Nanobody recognition of the CRISPR protein Cmr5

Cmr5 is a small bacterial protein associated with type III-B CRISPR immune complexes. The site considered here is formed by helices and neighboring loops, and the binder is a nanobody of 121 residues.

Target sequence: MREDRGITNLEIQCAKLGRELADIEKVNEKLFNEALAVLEEQGLYAMFLYVRARYNEAKDSISDKSLFFFQNIFGDRLGKEEDIQEDIQEDILEAVKKLAQNLDDLLFARDLLRTALSYARYFLKAKGGRGS

Starting nanobody: QVQLVETGGGLVQPGGSLRLSCAASGFSIRFRLMGWARQVPGKGLEWVSYIFTKTYISYQDSVKGRFTISRDNAKSTVYLQMNSLKPEDTAVYYCATVPRISELHSGNVSWGQGTQVTVSS

Co-folded model of the target and the binder:
Amino acid sequence: MREDRGITNLEIQCAKLGRELADIEKVNEKLFNEALAVLEEQGLYAMFLYVRARYNEAKDSISDKSLFFFQNIFGDRLGKEEDIQEDIQEDILEAVKKLAQNLDDLLFARDLLRTALSYARYFLKAKGGRGS
Amino acid sequence: QVQLVETGGGLVQPGGSLRLSCAASGFSIRFRLMGWARQVPGKGLEWVSYIFTKTYISYQDSVKGRFTISRDNAKSTVYLQMNSLKPEDTAVYYCATVPRISELHSGNVSWGQGTQVTVSS
Repeated sequence: MREDRGITNLEIQCAKLGRELADIEKVNEKLFNEALAVLEEQGLYAMFLYVRARYNEAKDSISDKSLFFFQNIFGDRLGKEEDIQEDIQEDILEAVKKLAQNLDDLLFARDLLRTALSYARYFLKAKGGRGS
Repeated sequence: QVQLVETGGGLVQPGGSLRLSCAASGFSIRFRLMGWARQVPGKGLEWVSYIFTKTYISYQDSVKGRFTISRDNAKSTVYLQMNSLKPEDTAVYYCATVPRISELHSGNVSWGQGTQVTVSS
């Protein structure tokens, strides 16, 4: 069984997230370089914590857009928690904890977000054509 | 299988209040976009409000400031508090969800059976 839009559709979705991230107020290439470095060295949870700690003005927008993106990709896989109370608020850190319950999901989410962050950096480079 | 059951509708005078409840079963509402739409007599179905996270909430302009959507994940329930009701709010109100947020406008929406709200003097 094959998807009609397989890997190409997913890359387009990553690029859309990248554009949305690049359009957030108070972001720059430094933010995305640092986020990518933390993602690669320490993982997805650590990267979102880092952004939350270091980029107070952009953190909520980055988290919300990333959570929206993961919901579109993973759907009900984010909501399968038969063994815990459901009074926990939906935020990006809780979503990452749920993804981490399945290694394949965690690694997939990590690859998708790496790609989206790379696109965000490219979109910022395109905006800063004169090098300001 | 997704099941949504609305309660709390009824007859109310202009300026009154009602609280709608939507009991969800067959899926977890956690990390799901949940919402309310309404069918005004003689008109099409229109979105009223939807909620994804504490900070991802949308309201139709005509209900902003009067209606409040909320959710209780532990009870698998979504609420719509409707204050300052007007005759034009008269409609059948449907609870709704989508498997993925991007499908909100694509017709892959699951609906409840609806609850009638009538605002009339």

Numbering runs sequentially along each chain, without an antibody numbering scheme. All structures and effects on binding are a prediction model's estimates, and none is measured.

At the outset, the nanobody's CDR1 and CDR2 loops lay phenylalanines against target Leu67 and Phe68, while CDR3 hydrogen bonds to target Gln71 and Asn72. Every edit is in the nanobody, and each candidate is built on and compared with the current lead, initially the starting design.

The first candidate carries K54R in CDR2, where the lysine only grazes target Gln89. We would expect this variant to bind more strongly than the starting design, and it becomes the current lead. Arg54 rests against Gln89, although binder Arg30 leaves target Ile88. The broader guanidinium group probably offers more contact surface while keeping the positive charge.

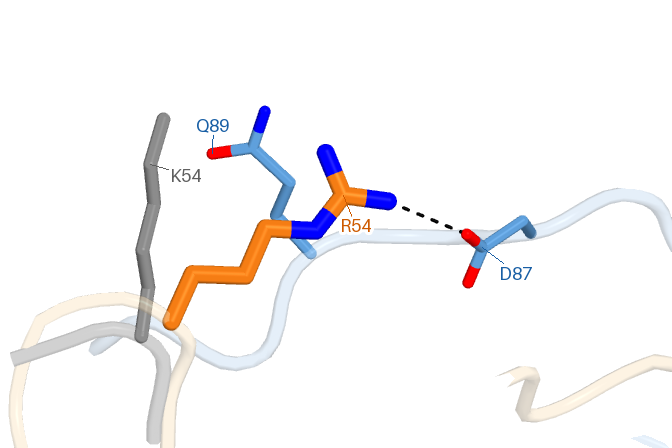
K54R near target Asp87 and Gln89, with the old side chain in gray, the new one in orange and target residues in blue. The close-ups each come from a single predicted structure, whose polar contacts are dashed; the description keeps to bonds found in a majority of the models.

The next candidate combines G26N and S28K in CDR1 with S102D in CDR3. Gly26 has no lasting contact, Ser28 brushes target Gly79, and Ser102 hydrogen bonds to target Asn72. With these edits introduced, predicted affinity falls sharply. No reliable bound arrangement emerges, so the responsible edit cannot be identified.

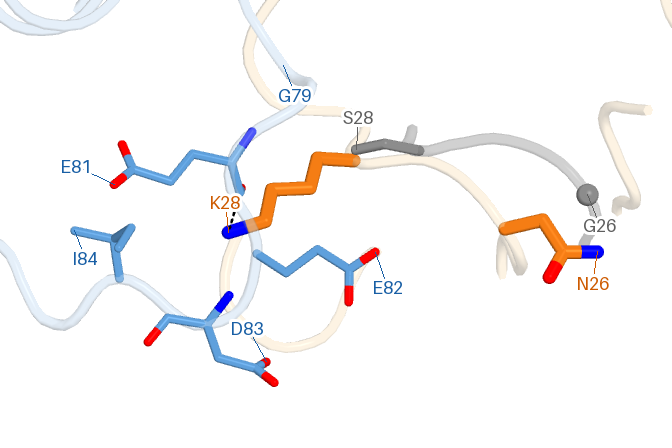
S28K and G26N near target Gly79, Glu81, Glu82 and Asp83.

S102D appears again, now with V98T and I101P, all in CDR3. Val98 makes no regular contact, Ile101 lies against target Phe68 and Gln71 with backbone hydrogen bonds to Gln71 and Asn72, and Ser102 bonds to Asn72. The set is expected to strengthen the complex, and all three edits are carried forward. Pro101 gives up those backbone bonds but touches all three target residues, Asp102 keeps the bonds to Asn72 and nestles against it, and Thr98 stays out of contact. Binder Arg30 also gains a salt bridge to target Asp91. Proline may stiffen the loop in a useful shape, though the edits cannot be credited separately.

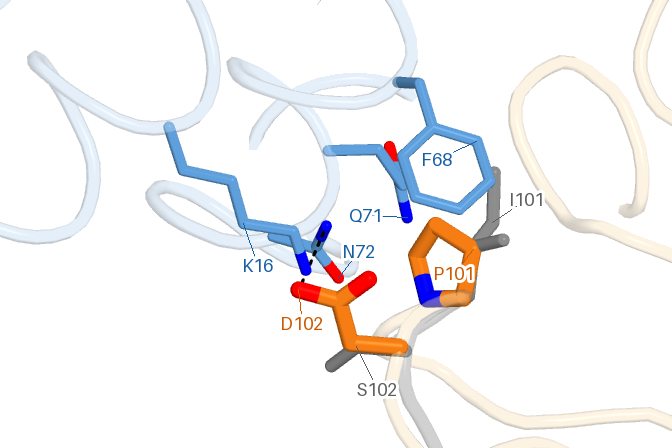
I101P and S102D with target Lys16, Phe68, Gln71 and Asn72.

F27L replaces a CDR1 phenylalanine that has no persistent contact with Cmr5. The variant is predicted to be less able to bind than the current lead. Leu27 makes no such contact either, so the interface offers no explanation. The ring may support CDR1 from within the nanobody.

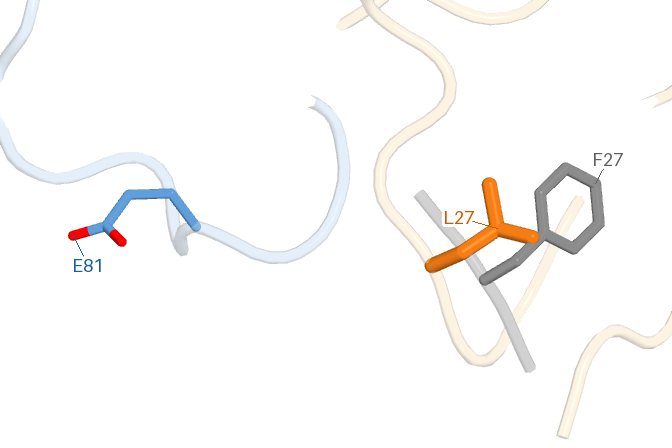
F27L near target Glu81.

Another candidate joins S28L and F31L in CDR1 to Y56F in CDR2. Ser28 touches target Gly79, Phe31 sits in a patch that includes target Leu67, Leu78 and Ala95, and Tyr56 lies against target Asp64 and Phe68. We would expect much weaker binding than the current lead's. The nanobody cannot be placed with confidence. Leucine may fill the patch less well than phenylalanine, but the other edits could contribute.

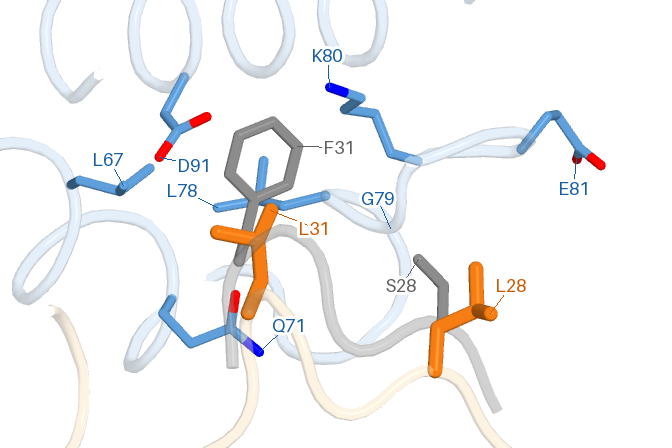
F31L and S28L with target Leu67, Gln71, Leu78, Gly79 and Asp91.

R30H alters the CDR1 arginine that forms salt bridges with target Asp83 and Asp91 and touches Glu94. With histidine introduced, computed affinity holds about steady, and the edit is not kept. His30 meets target Asp83, Ile84 and Ile88 and hydrogen bonds to the backbone of Glu86. These contacts apparently offset the lost salt bridges.

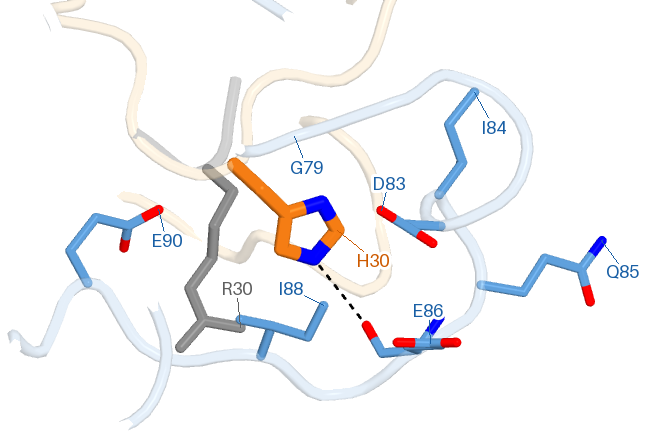
R30H with target Asp83, Ile84, Glu86 and Ile88.

F31N, F52V and R100H change one residue in each CDR. Phe31 occupies the patch around target Leu67, Phe52 covers target Leu67, Phe68 and Gln71, and Arg100 hydrogen bonds to the backbone of target Asn72. The combination is expected to weaken the complex greatly. It yields no trustworthy binding geometry. Removing both rings from a hydrophobic surface is a plausible cause, although R100H may share the blame.

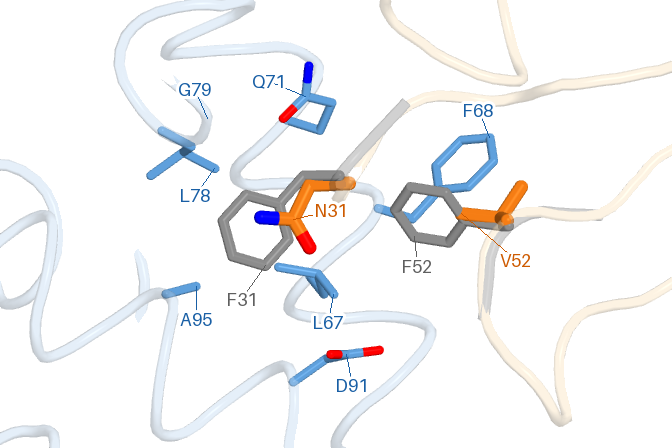
F31N and F52V overlaid on the current lead's pose, with target Leu67, Phe68, Gln71 and Leu78.

R30W returns to the arginine paired with target Asp83 and Asp91. This variant is predicted to be less able to bind. Trp30 only skims target Gly79, Ile88 and Glu94. Unlike histidine, it seems to surrender the salt bridges without finding substantial contacts in exchange.

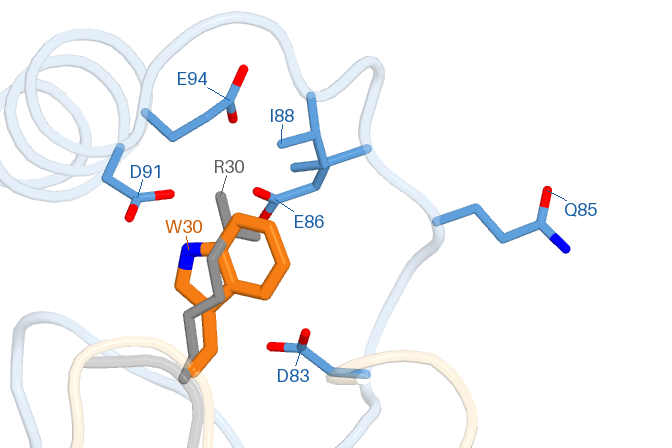
R30W with target Asp83, Ile88, Asp91 and Glu94.

S28H enlarges the CDR1 serine that rests on target Gly79. We would expect binding on par with the current lead's, so serine stays. His28 lies along the target from Gly79 to Asp83 and hydrogen bonds to the backbone of Glu81, Glu82 and Asp83. These additions bring no clear benefit, perhaps because ordering an exposed loop and displacing its water costs as much as they return.

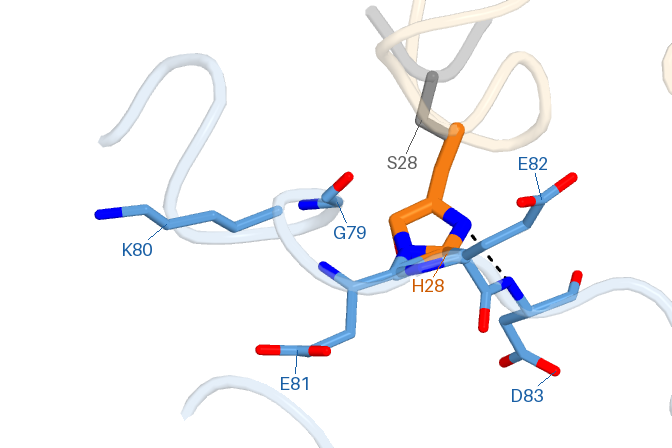
S28H beside target Gly79 through Asp83.

The following candidate pairs T53Q in CDR2 with E103D and L104I in CDR3. Thr53 touches and hydrogen bonds to target Asp64, while Glu103 and Leu104 have no stable contacts. With the three introduced, predicted affinity rises, and this becomes the current lead. Gln53 spans target Asp64, Leu67 and Asp91, hydrogen bonding to Asp91. Binder Arg54 gains a salt bridge to target Asp60, despite approaching the like charge of target Arg52, and binder Arg32 loses its bridge to target Asp76. Glutamine's reach is a likely benefit, but Asp103 and Ile104, still out of contact, could act indirectly.

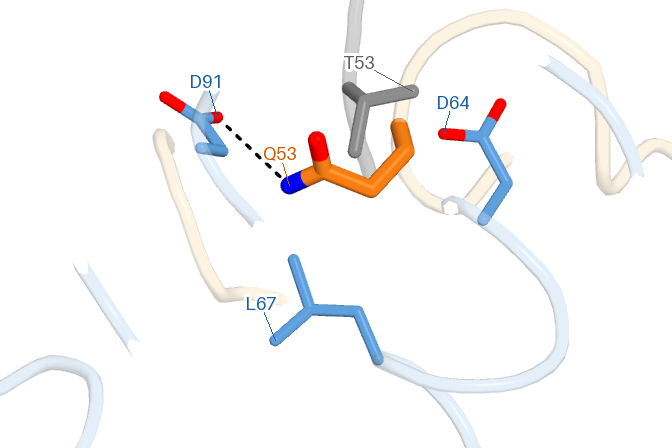
T53Q with target Asp64, Leu67 and Asp91.

Q53H replaces that glutamine, which links target Asp64, Leu67 and Asp91. The edit is expected to weaken the complex substantially. His53 still touches Leu67 and hydrogen bonds to both aspartates, but binder Arg54 and Thr55 lose their backbone bonds to Asp64, and binder Tyr56 loses its bond to target Glu20. The rigid ring may satisfy its own partners at the expense of the rest of CDR2.

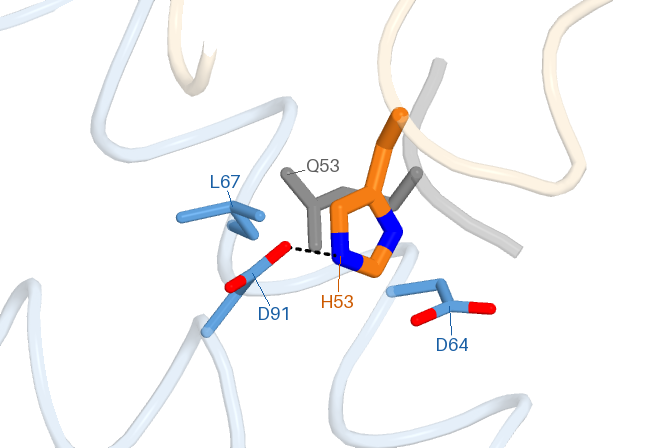
Q53H with target Asp64, Leu67 and Asp91.

S28L, R54Y and Y56F come next. Ser28 now has no consistent contact, Arg54 forms salt bridges with target Asp60 and Glu90, and Tyr56 hydrogen bonds to target Glu20 while lying against Lys65 and Phe68. The variant is predicted to be far less able to bind. Leu28 reaches target Gly79 and Ile84, and both new rings touch target Asp64, but the salt bridges and the Glu20 bond are gone. Losing both charge and hydroxyl probably suits this acidic surface poorly.

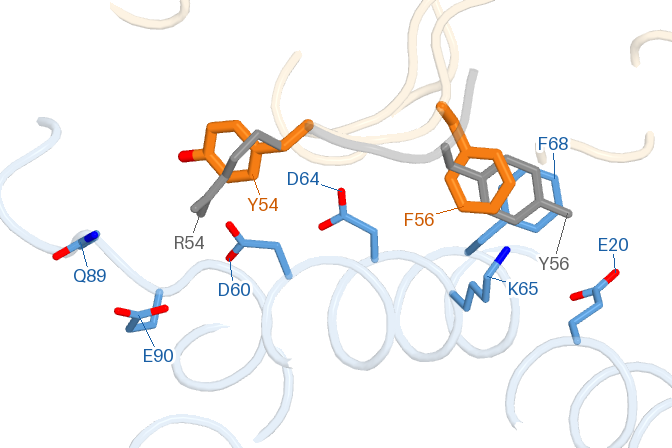
Y56F and R54Y with target Glu20, Asp60, Asp64, Phe68 and Glu90.

A further candidate carries Q53V and T55E in CDR2 and P101M in CDR3. Gln53 links target Asp64, Leu67 and Asp91, Thr55 hydrogen bonds to Asp64, and Pro101 fits against target Phe68, Gln71 and Asn72. We would expect binding far weaker than the current lead's. Of these contacts, Val53 keeps only Asp64 and Met101 only Phe68. Glu55 bonds to target Ser61 but brings a negative charge close to Asp64. Repulsion and lost packing may both contribute.

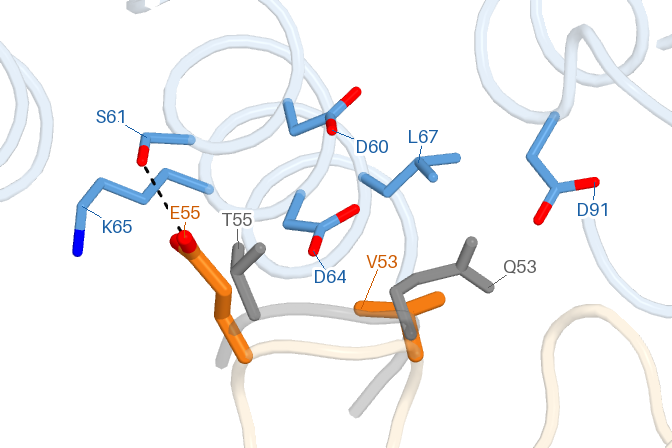
T55E and Q53V with target Ser61, Asp64, Leu67 and Asp91.

R30H, Q53H and P101H place a histidine in each CDR. Arg30 and Gln53 both engage target Asp91, and Pro101 contacts target Phe68, Gln71 and Asn72. With these introduced, modelled affinity drops steeply. No dependable pose is found. Q53H may be sufficient, given its predicted cost alone.

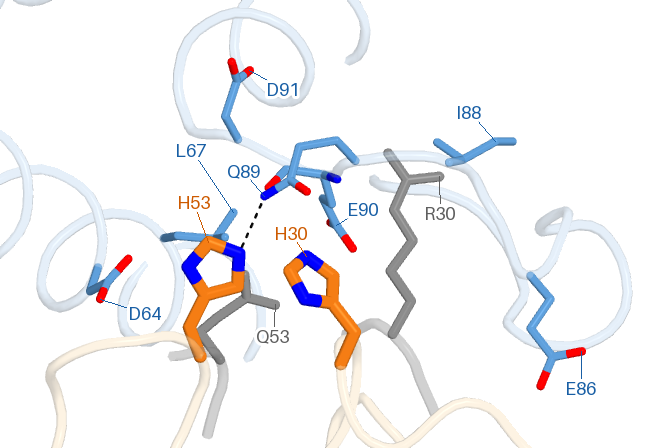
Q53H and R30H with target Asp64, Leu67, Glu90 and Asp91.

F52Q swaps the CDR2 ring covering target Leu67, Phe68 and Gln71 for an amide. It is expected to weaken the complex severely. Gln52 touches Phe68 and hydrogen bonds to Gln71 but leaves Leu67. The nanobody shifts, and binder Gln53 loses target Asp91. A hydrogen bond seems a poor substitute for hydrophobic packing that also positions the loop.

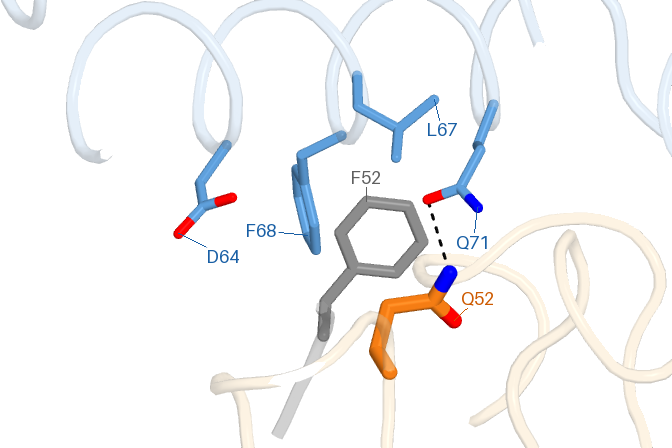
F52Q with target Asp64, Leu67, Phe68 and Gln71.

Q53K puts a positive charge in place of the glutamine that touches target Asp64 and Leu67 and bonds to Asp91. The variant is predicted to be much less able to bind. Lys53 forms a salt bridge with Asp91 and stays against Asp64, but loses Leu67. The contacts do not fully explain so large a decline, though shedding water from a charged amine may be costly here.

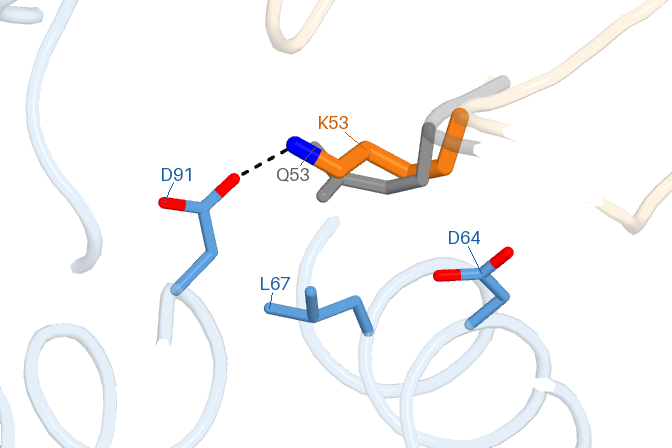
Q53K with target Asp64, Leu67 and Asp91.

R30G, Q53T and T55S shorten three side chains. Arg30 and Gln53 hold target Asp91, while Thr55 touches target Asp60 and bonds to Asp64 through side chain and backbone. We would expect considerably weaker binding than the current lead's. Gly30 scarcely meets the target, and Thr53 and Ser55 bond to Asp64, but none reaches Asp91. Binder Arg54 also loses its salt bridge to Asp60. The shorter residues probably leave too much of the acidic surface unpaired.

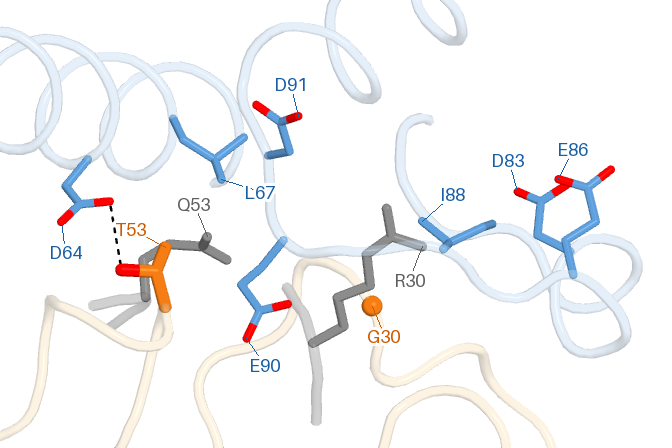
Q53T and R30G with target Asp64, Leu67, Glu90 and Asp91.

F52M and R54L in CDR2 accompany P99N in CDR3. Phe52 covers target Leu67, Phe68 and Gln71, Arg54 pairs with target Asp60 and Glu90, and the backbone of Pro99 bonds to Gln71. With these edits introduced, predicted affinity falls markedly. The bound arrangement is too uncertain to interpret. Loss of the ring, the charge or proline's rigidity could each play a part.

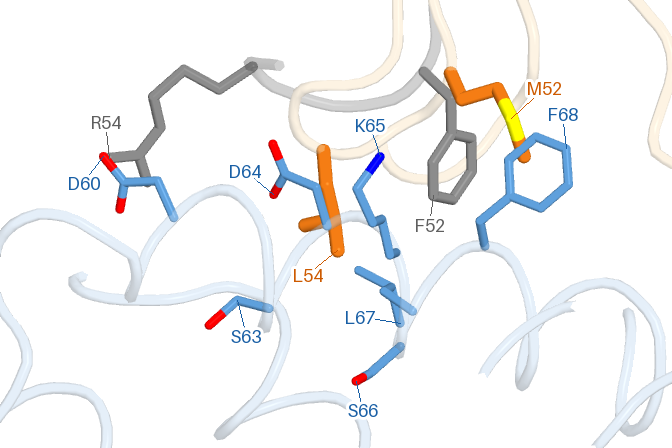
R54L and F52M overlaid on the current lead's pose, with target Asp60, Asp64, Leu67 and Phe68.

The best design overall carries T53Q, K54R, V98T, I101P, S102D, E103D and L104I. It is predicted to bind far better than the starting nanobody, with a confidently modelled interface.

Final nanobody: QVQLVETGGGLVQPGGSLRLSCAASGFSIRFRLMGWARQVPGKGLEWVSYIFQRTYISYQDSVKGRFTISRDNAKSTVYLQMNSLKPEDTAVYYCATTPRPDDIHSGNVSWGQGTQVTVSS

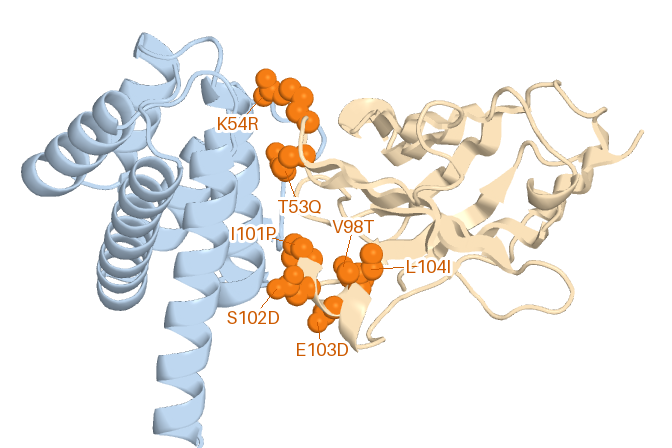
The final complex, with Cmr5 in pale blue, the nanobody in pale orange and side chains that differ from the start as orange spheres.

The predictions favor a binder that covers target Leu67 and Phe68 with aromatic rings and meets the surrounding acids with well-placed hydrogen bond donors. Binder Phe52 and Phe31 provide that cover, with the more direct evidence for Phe52. At binder position 53, neutral, flexible glutamine is preferred for spanning target Asp64, Leu67 and Asp91. Binder Arg54 supplies positive charge for target Asp60 and Glu90, Thr55 bonds to target Asp64, and the Tyr56 hydroxyl reaches target Glu20. In CDR3, binder Pro99, Arg100, Pro101 and Asp102 fit around target Gln71 and Asn72, although their separate contributions are unresolved.

Binder position 28 tolerates histidine as well as serine, and position 30 histidine as well as arginine, at least in the lead where they are tried singly. The predictions argue against tryptophan at binder position 30, leucine for Phe27, glutamine for Phe52, and histidine or lysine for Gln53. Less certainly, they discourage removing the charge at binder position 54 or adding an acid at 55. An extra hydrogen bond or salt bridge is not in itself a predicted gain, especially when it disturbs the fit of CDR2.